# Shaping a minibinder against DNA polymerase III subunit theta

The target was DNA polymerase III subunit theta from Enterobacterales: MPHNLAARSREERDRINVDLAASGVAYKERMNMPVIPHEVEMQQPESQREYFRERLQHYRNASLQFPRGTDPVYFKEEGK

The starting design was a 92-residue minibinder: DDELEEIIEKLAKNFGVENQKEANIFVKKAKKIIKKFFKNDKKDKLKVAKAFIDLAEEIAKKNGIKPGSPKTILFLFLAIFLTDIIYRYFIK

This is the structural model for those sequences.
């Protein structure tokens, strides 16, 4: 069976794309990279924006298991 | 195949890392791992997550990237988030 997004309902495709967008926002936030979560939310279909907020919170929570992007572990410099 | 590749590529794009060679290598190998799990009809989220984590560590080691470095952590992010999306939409 082919595994492609065209075989799914439009609504499910939109939800997958929302998950992808929300996970990217959470990653950038955790890694101290530039991101405007509201701007990404507005890029989502209007009917999916509440779902986006829900998934964003989910990925934000998951990102807590990683150090913040400002953590010294991310820099090669040794303070010895 | 095309759907899985598209999802993995979009994840890397939304992480802002699509122009990194190591991220592209991860994307290509992760697709092979997913195909293996679907072929075996095994729906074990922990085994999929472990396979992606092992891939992330392998890529880091092969490229001289130490455990805990930013690139290793990037690959662990990709592995964990990719596993969640695969589980929600492809396994259950």

The site was largely helical, running from target Glu12 to Met31 and from Tyr51 to Phe66, with Tyr74 at one edge. The binder met it with helices 1 and 4. All structures and binding outcomes here were predicted by computer, and none was measured. Each trial altered the best design so far, called the reference, and was compared with it.

## The contact faces of helices 1 and 4

In trial 1, the binder bearing Leu11His, Ile73Gln and Ile85Val was predicted to stick less well than the reference. Leu11 had rested on target Leu20, Ile73 on target Phe66, Pro67 and Tyr74, and Ile85 on target Asp19 and Leu20. The variant could not be placed confidently. More polar or smaller side chains may have weakened this packing, though no single change could be blamed.

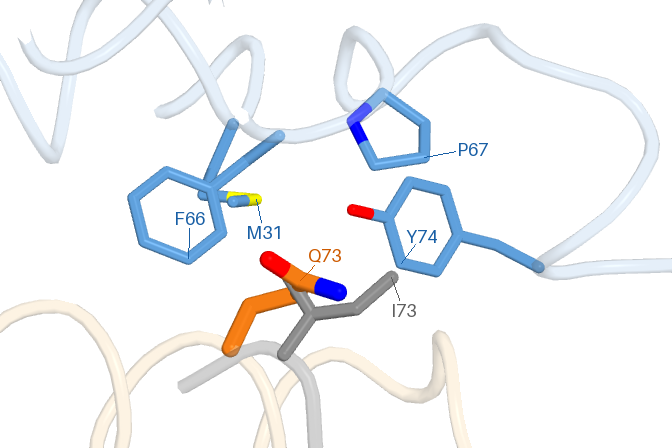
Ile73Gln near target Phe66, Pro67 and Tyr74, with the old side chain gray, the new one orange and target residues blue. Only one of the repeated predictions is pictured each time, with dashes for its possible hydrogen bonds; the description keeps to bonds found in a majority of the models.

Glu3Phe and Phe15Ala, applied in trial 2, yielded a looser predicted binder, with no reliable pose. Glu3 had made no steady contact, whereas Phe15 had lain against target Gly24 and Tyr27. Alanine probably left that surface uncovered, although Glu3Phe may also have contributed.

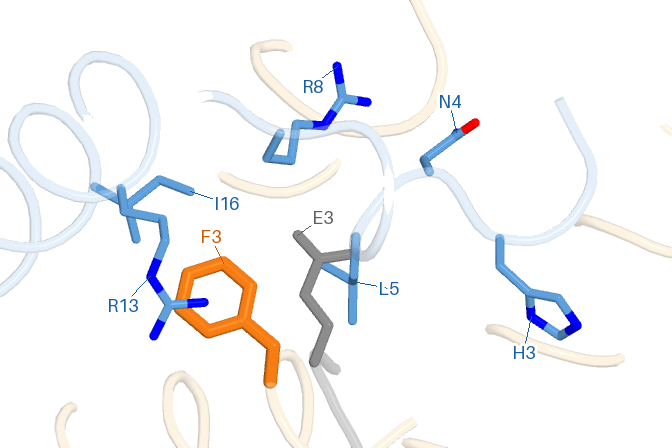
Glu3Phe near target Arg8, Arg13 and Ile16.

In silico, trial 3's Arg88Trp and Phe90Gln lowered affinity and left the binding geometry uncertain. Arg88 had hydrogen-bonded to target Tyr51 and leaned on target Arg55 despite their like charges, while Phe90 had no steady partner. A rigid indole may have been a poor substitute for flexible arginine.

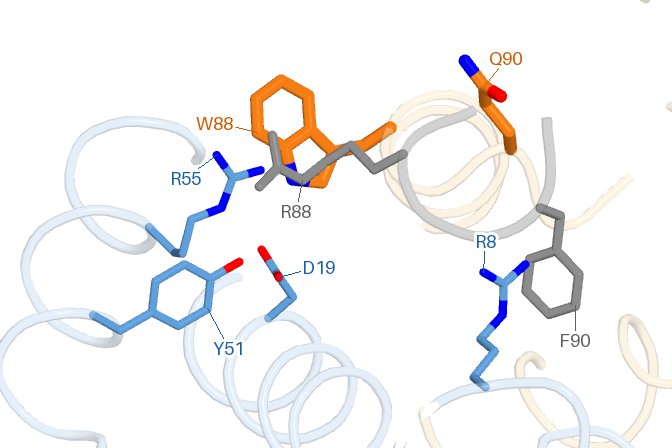
Arg88Trp and Phe90Gln with target Arg8, Asp19, Tyr51 and Arg55.

The binder bearing Phe15Leu and Leu74Lys, in trial 4, was expected to hold about as well as the reference. Both new side chains still touched target Tyr27, though position 15 lost target Gly24. Leucine and the hydrocarbon stem of lysine plausibly supplied enough nonpolar surface. The starting design remained the reference.

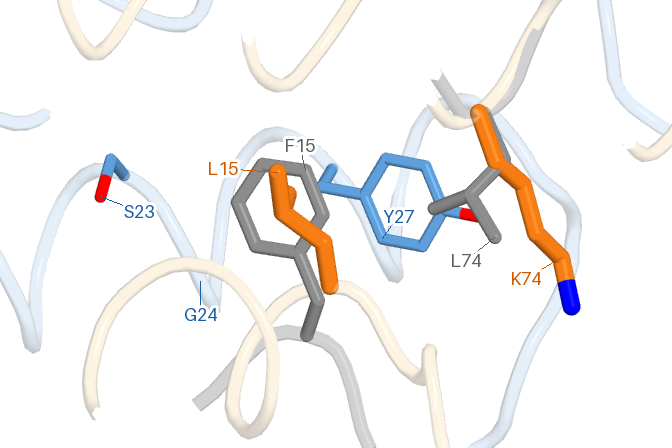
Phe15Leu and Leu74Lys beside target Ser23, Gly24 and Tyr27.

Leu11Ile alone, in trial 5, gave a looser binder in the model, which found no convincing placement. Isoleucine is as hydrophobic as leucine but branches closer to the backbone, so the contact with target Leu20 seemed to depend on shape.

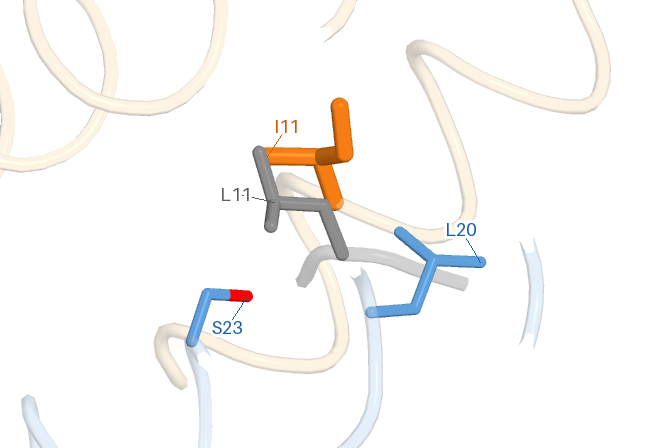
Leu11Ile beside target Leu20 and Ser23.

## The middle of helix 4

In trial 6, Asp84Glu was computed to raise affinity, and it entered the reference. Asp84 had formed a salt bridge with target Arg55 and a hydrogen bond with target His58, while sitting near the like charge of target Asp19. Glu84 only grazed His58, and binder Asn14 lost its hydrogen bond to the backbone of target Leu20. Relief from repulsion may have helped, but the contacts did not readily explain the gain.

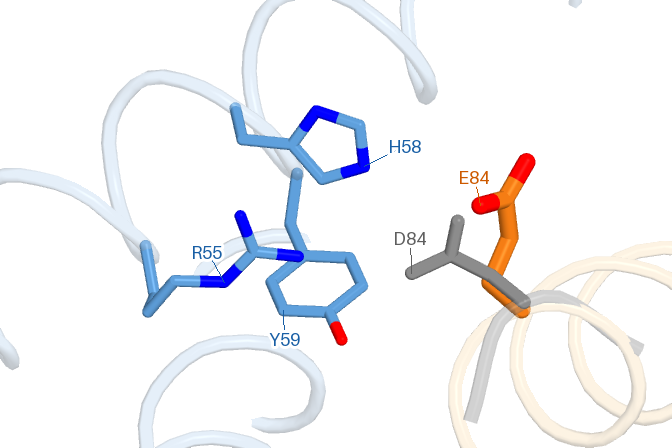
Asp84Glu with target Arg55, His58 and Tyr59.

Trial 7's binder, bearing Phe81Trp and Glu84Asn, was predicted to stick less well than the reference. Phe81 had nestled against target Ser23, Tyr59 and Ala62. Tryptophan kept these, reached target Ser63 and Phe66, and hydrogen-bonded to the Ser23 backbone, while Asn84 had no steady partner. Binder Ile85 and Tyr89 lost some packing, hinting that the larger ring disturbed the helix's seating.

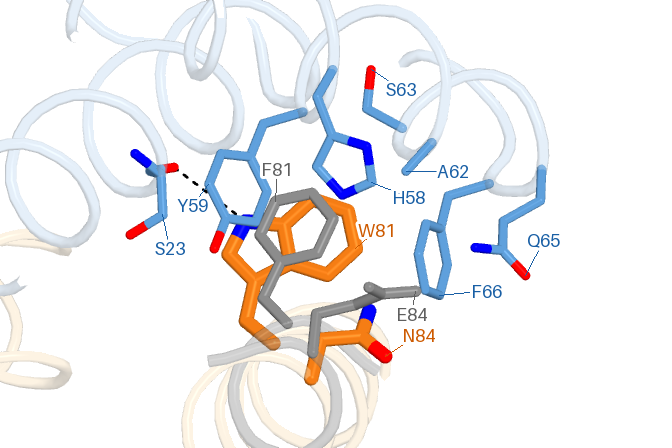
Phe81Trp and Glu84Asn among target Ser23, His58, Tyr59, Ala62 and Phe66.

## Along the target helix from Glu12 to Met31

Lys10Asn, Ile73Thr and Tyr89Phe, applied in trial 8, yielded a far tighter predicted binder, which became the reference. Asn10 removed a positive charge near target Arg13, while giving up a hydrogen bond to target Asn17 and most contact with target Leu20. Thr73 kept target Phe66, added target Met31 and hydrogen-bonded to target Tyr74. Phe89 lost tyrosine's hydrogen bonds to target Asp19 and Tyr51 but still lay against target Arg15, Ile16 and Asp19. Less repulsion and one less hydroxyl to bury could both have helped, but the credit could not be divided.

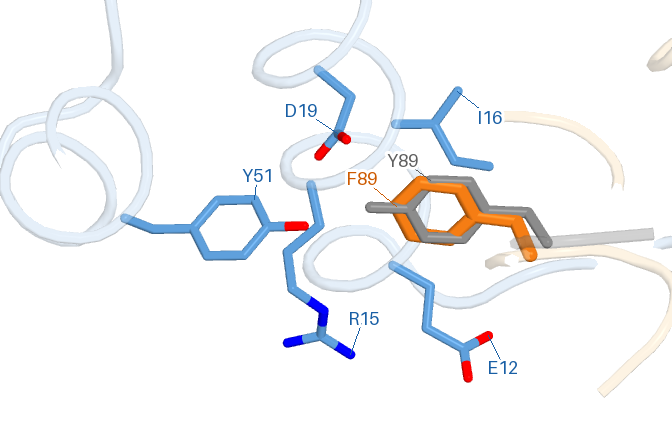
Tyr89Phe with target Glu12, Arg15, Ile16, Asp19 and Tyr51.

In silico, trial 9's Phe15Trp, Phe81Leu and Phe90Met sharply lowered affinity, and no dependable complex emerged. Phe15 had covered target Ser23, Gly24 and Tyr27, Phe81 target Ser23, Tyr59 and Ala62, and Phe90 target Ile16. All the replacements were hydrophobic, which pointed to a problem of size or shape.

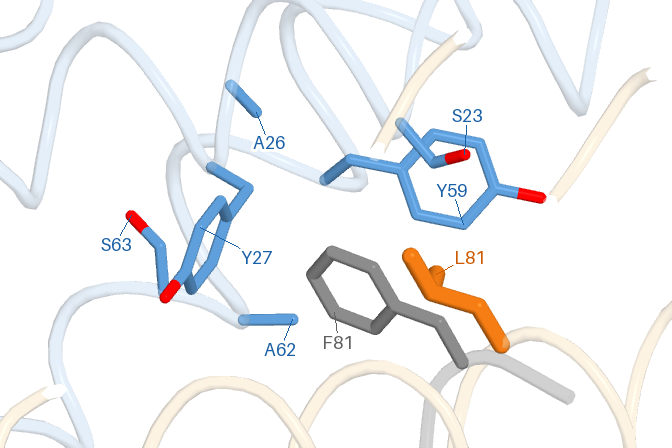
Phe81Leu near target Ser23, Tyr27, Tyr59 and Ala62.

The binder bearing only Phe15Asp, in trial 10, was expected to hold far less well than the reference and could not be confidently positioned. A short, charged side chain would cover little of target Gly24 and Tyr27, and would be costly to strip of water there.

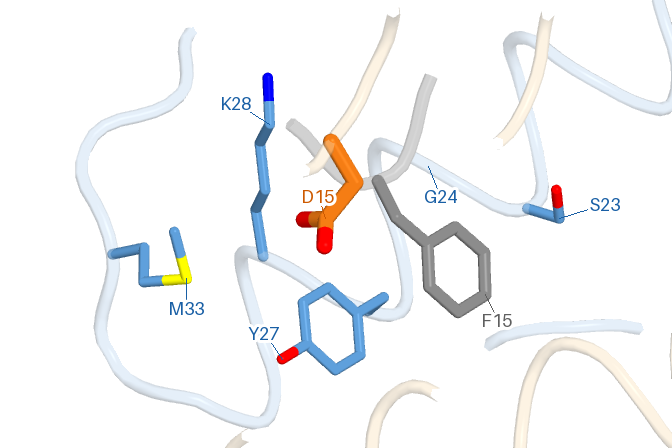
Phe15Asp beside target Ser23, Gly24 and Tyr27.

## The edge at target Met31 and Tyr74

Pro70Phe and Glu84Asp, applied in trial 11, produced a tighter binder in the model, and both were carried forward. Proline had touched only target Tyr74, whereas phenylalanine also reached target Met31. Asp84 regained its links to target Arg55 and His58. Elsewhere, the backbone of binder Phe89 hydrogen-bonded to target Arg8, while binder Thr73 lost its bond to target Tyr74. Since glutamate had earlier outperformed aspartate, either the new ring drove the gain or the preference at position 84 depended on its surroundings.

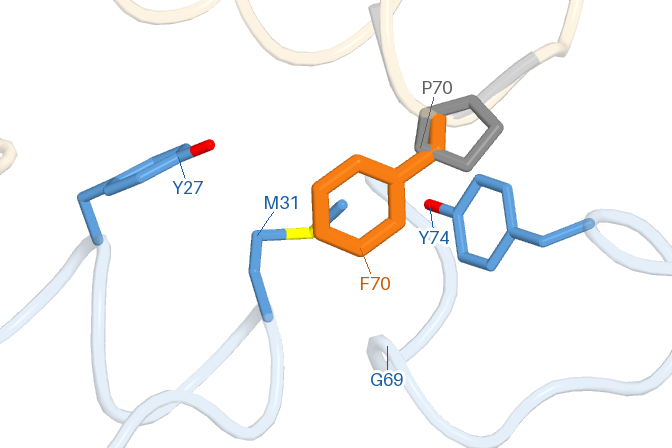
Pro70Phe with target Tyr27, Met31 and Tyr74.

In trial 12, Glu9Asp, Phe38Ile and Phe70Pro were computed to lower affinity. Binder positions 9 and 38 had no steady target contact before or after. Proline kept target Tyr74 but lost target Met31, and binder Glu3 lost a salt bridge with target Arg8. Reduced packing at this edge was one possible cause, and an indirect effect of the other changes was another.

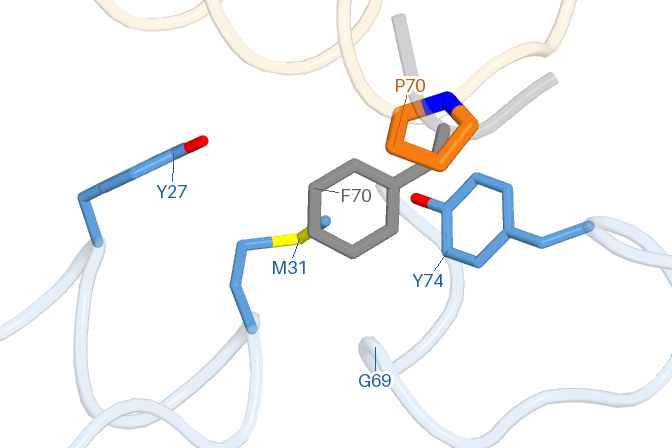
Phe70Pro near target Met31, Gly69 and Tyr74.

Trial 13's binder, bearing Lys45Glu, Leu46Glu and Phe70Pro, was predicted to stick about as well as the reference, which stayed in place. The new glutamates on helix 3 made no steady target contact. Pro70 again lost target Met31, while binder Thr73 gained packing and a hydrogen bond with target Tyr74. Phe70 was therefore dispensable in this setting, and its removal alone could not explain trial 12.

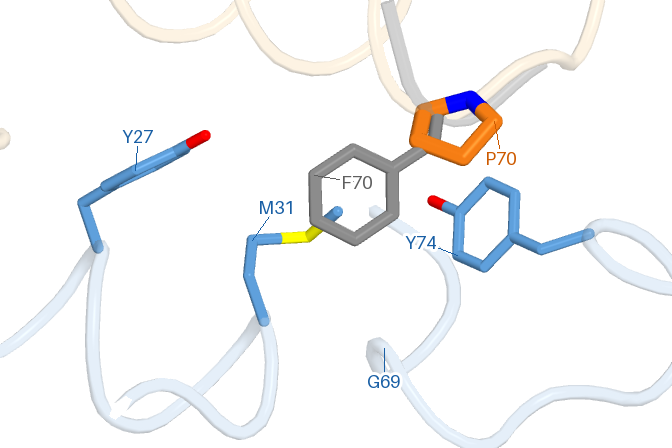
Phe70Pro beside target Tyr27, Met31 and Tyr74.

## Around target Ser23, Arg8 and Arg55

Ser69Gly and Phe81Thr, applied in trial 14, yielded a much looser predicted binder. Loop position 69 only brushed target Tyr74 in either form. Thr81 hydrogen-bonded to target Ser23 and kept target Tyr59 but lost target Ala62. Binder Phe77 also let go of target Arg30 and Met31, suggesting that the smaller side chain had unsettled neighboring packing.

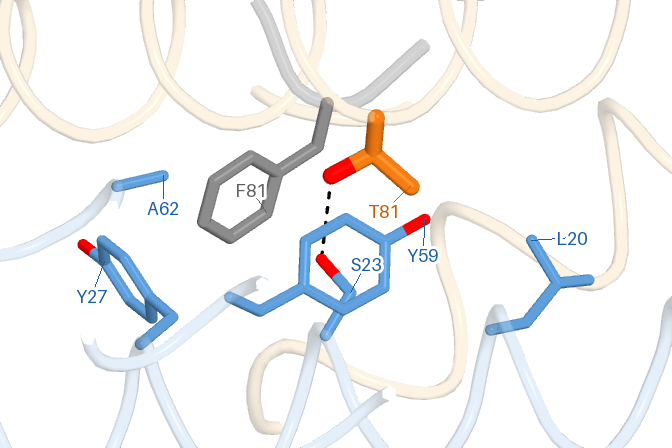
Phe81Thr with target Ser23, Tyr59 and Ala62.

In silico, trial 15's Glu3Asp and Asn10Arg reduced affinity. In the reference, Glu3 formed salt bridges with target Arg8 and Arg13, and the shorter aspartate reached neither. Arg10 gained a hydrogen bond to target Asn17 and packing on target Leu20, but returned positive charge to an arginine-rich region. Either change could have been responsible.

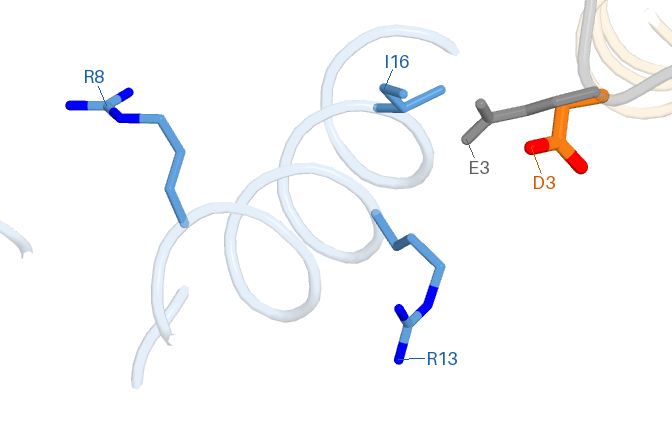
Glu3Asp near target Arg8, Arg13 and Ile16.

The binder bearing Glu3Thr and Phe15Trp, in trial 16, was expected to hold far less well than the reference. Thr3 touched target Arg13 but could form no salt bridges. Trp15 kept phenylalanine's partners and added a hydrogen bond to target Ser23. The lost charge pairing may have mattered, as may tryptophan's bulk, which had also featured in trial 9.

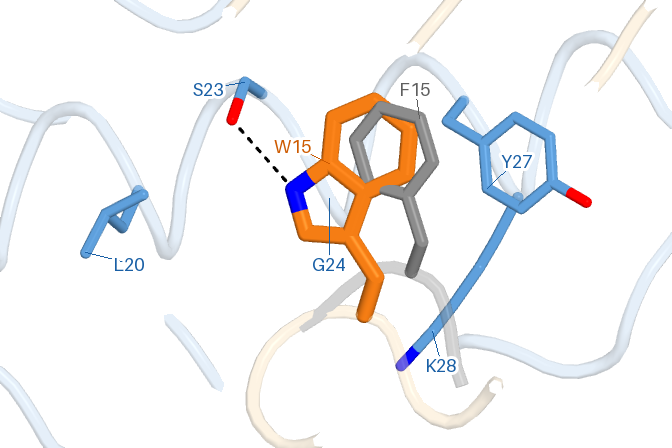
Phe15Trp against target Ser23, Gly24 and Tyr27.

Phe81Thr by itself, in trial 17, gave a looser binder in the model. Threonine touched only target Ser23, abandoning target Tyr59 and Ala62. Again binder Phe77 lost target Arg30 and Met31, and binder Asp84 lost its bond to target His58. The change was thus harmful alone, and the steeper drop in trial 14 suggested that Ser69Gly had added to the damage.

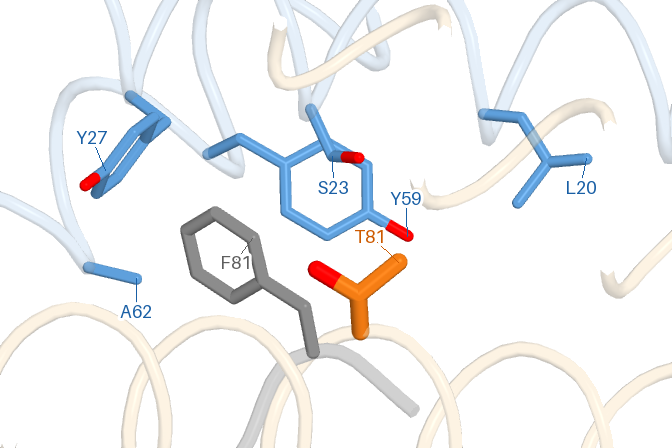
Phe81Thr among target Leu20, Ser23, Tyr59 and Ala62.

In trial 18, Phe81Gln was computed to cut affinity sharply, leaving no trustworthy pose. Glutamine has more reach than threonine, but its flexible, polar side chain probably could not replace a flat ring between target Ser23, Tyr59 and Ala62.

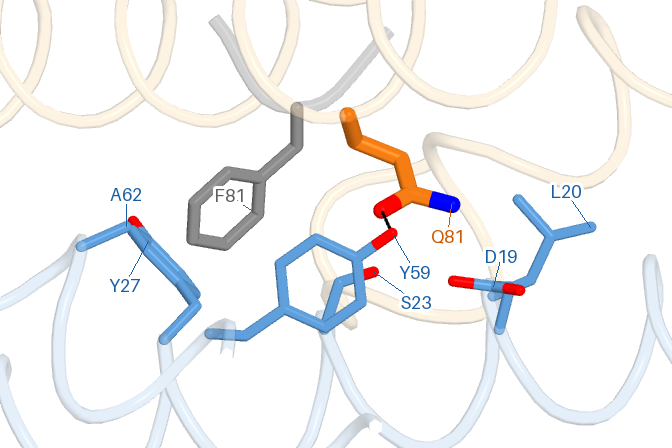
Phe81Gln near target Ser23, Tyr59 and Ala62.

Trial 19's binder, bearing Asp84Asn, was predicted to stick about as well as the reference, and the change was not kept. Asparagine preserved the hydrogen bond to target His58 but lost the salt bridge with target Arg55. That charge pair apparently contributed little overall, consistent with trial 6.

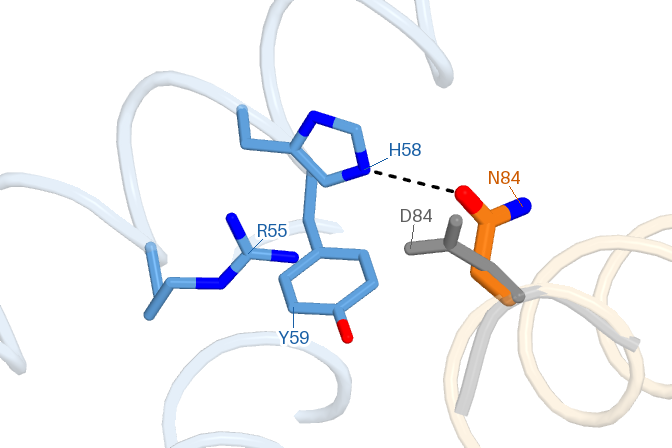
Asp84Asn with target Arg55, His58 and Tyr59.

## What the target wants from a binder

The best design was the one from trial 11: DDELEEIIENLAKNFGVENQKEANIFVKKAKKIIKKFFKNDKKDKLKVAKAFIDLAEEIAKKNGIKPGSFKTTLFLFLAIFLTDIIYRFFIK

It carried Lys10Asn, Pro70Phe, Ile73Thr and Tyr89Phe, with position 84 back at aspartate. Its interface was modelled with confidence, and its predicted binding was far better than that of the starting design.

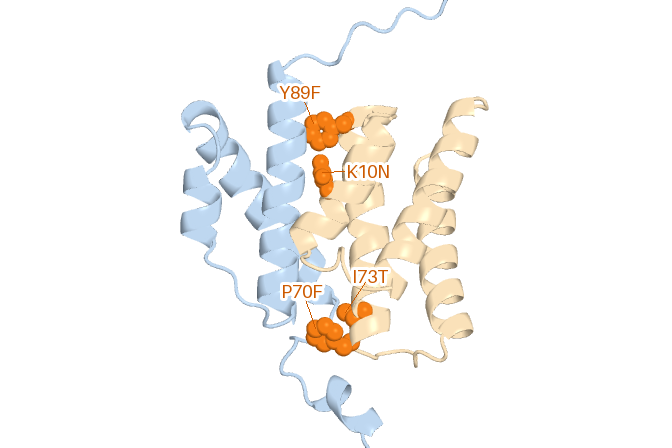
The final complex, with the target pale blue, the binder pale orange and side chains that differ from the start as orange spheres.

The predictions favored a closely fitted hydrophobic core. The clearest preferences were for binder Leu11 against target Leu20, and binder Phe81 against target Ser23, Tyr59 and Ala62. Position 15 suited a nonpolar side chain over target Tyr27, either phenylalanine or, in one combination, leucine. Binder Phe77, never varied, spanned target Tyr27, Arg30, Met31, Ser63 and Phe66.

Around that core, the predictions favored Asn10, Thr73 and Phe89 as a set, with Glu3 facing target Arg8 and Arg13 and Arg88 beside target Tyr51. Phe70 was possibly helpful, and position 84 accepted aspartate, glutamate or asparagine, depending on context.

The predictions argued against isoleucine at 11, aspartate at 15, and small or polar side chains at 81. Tryptophan at 15, 81 or 88 also fared poorly, though always alongside other changes. At the core positions, an extra hydrogen bond was no reason to give up a ring that already fitted.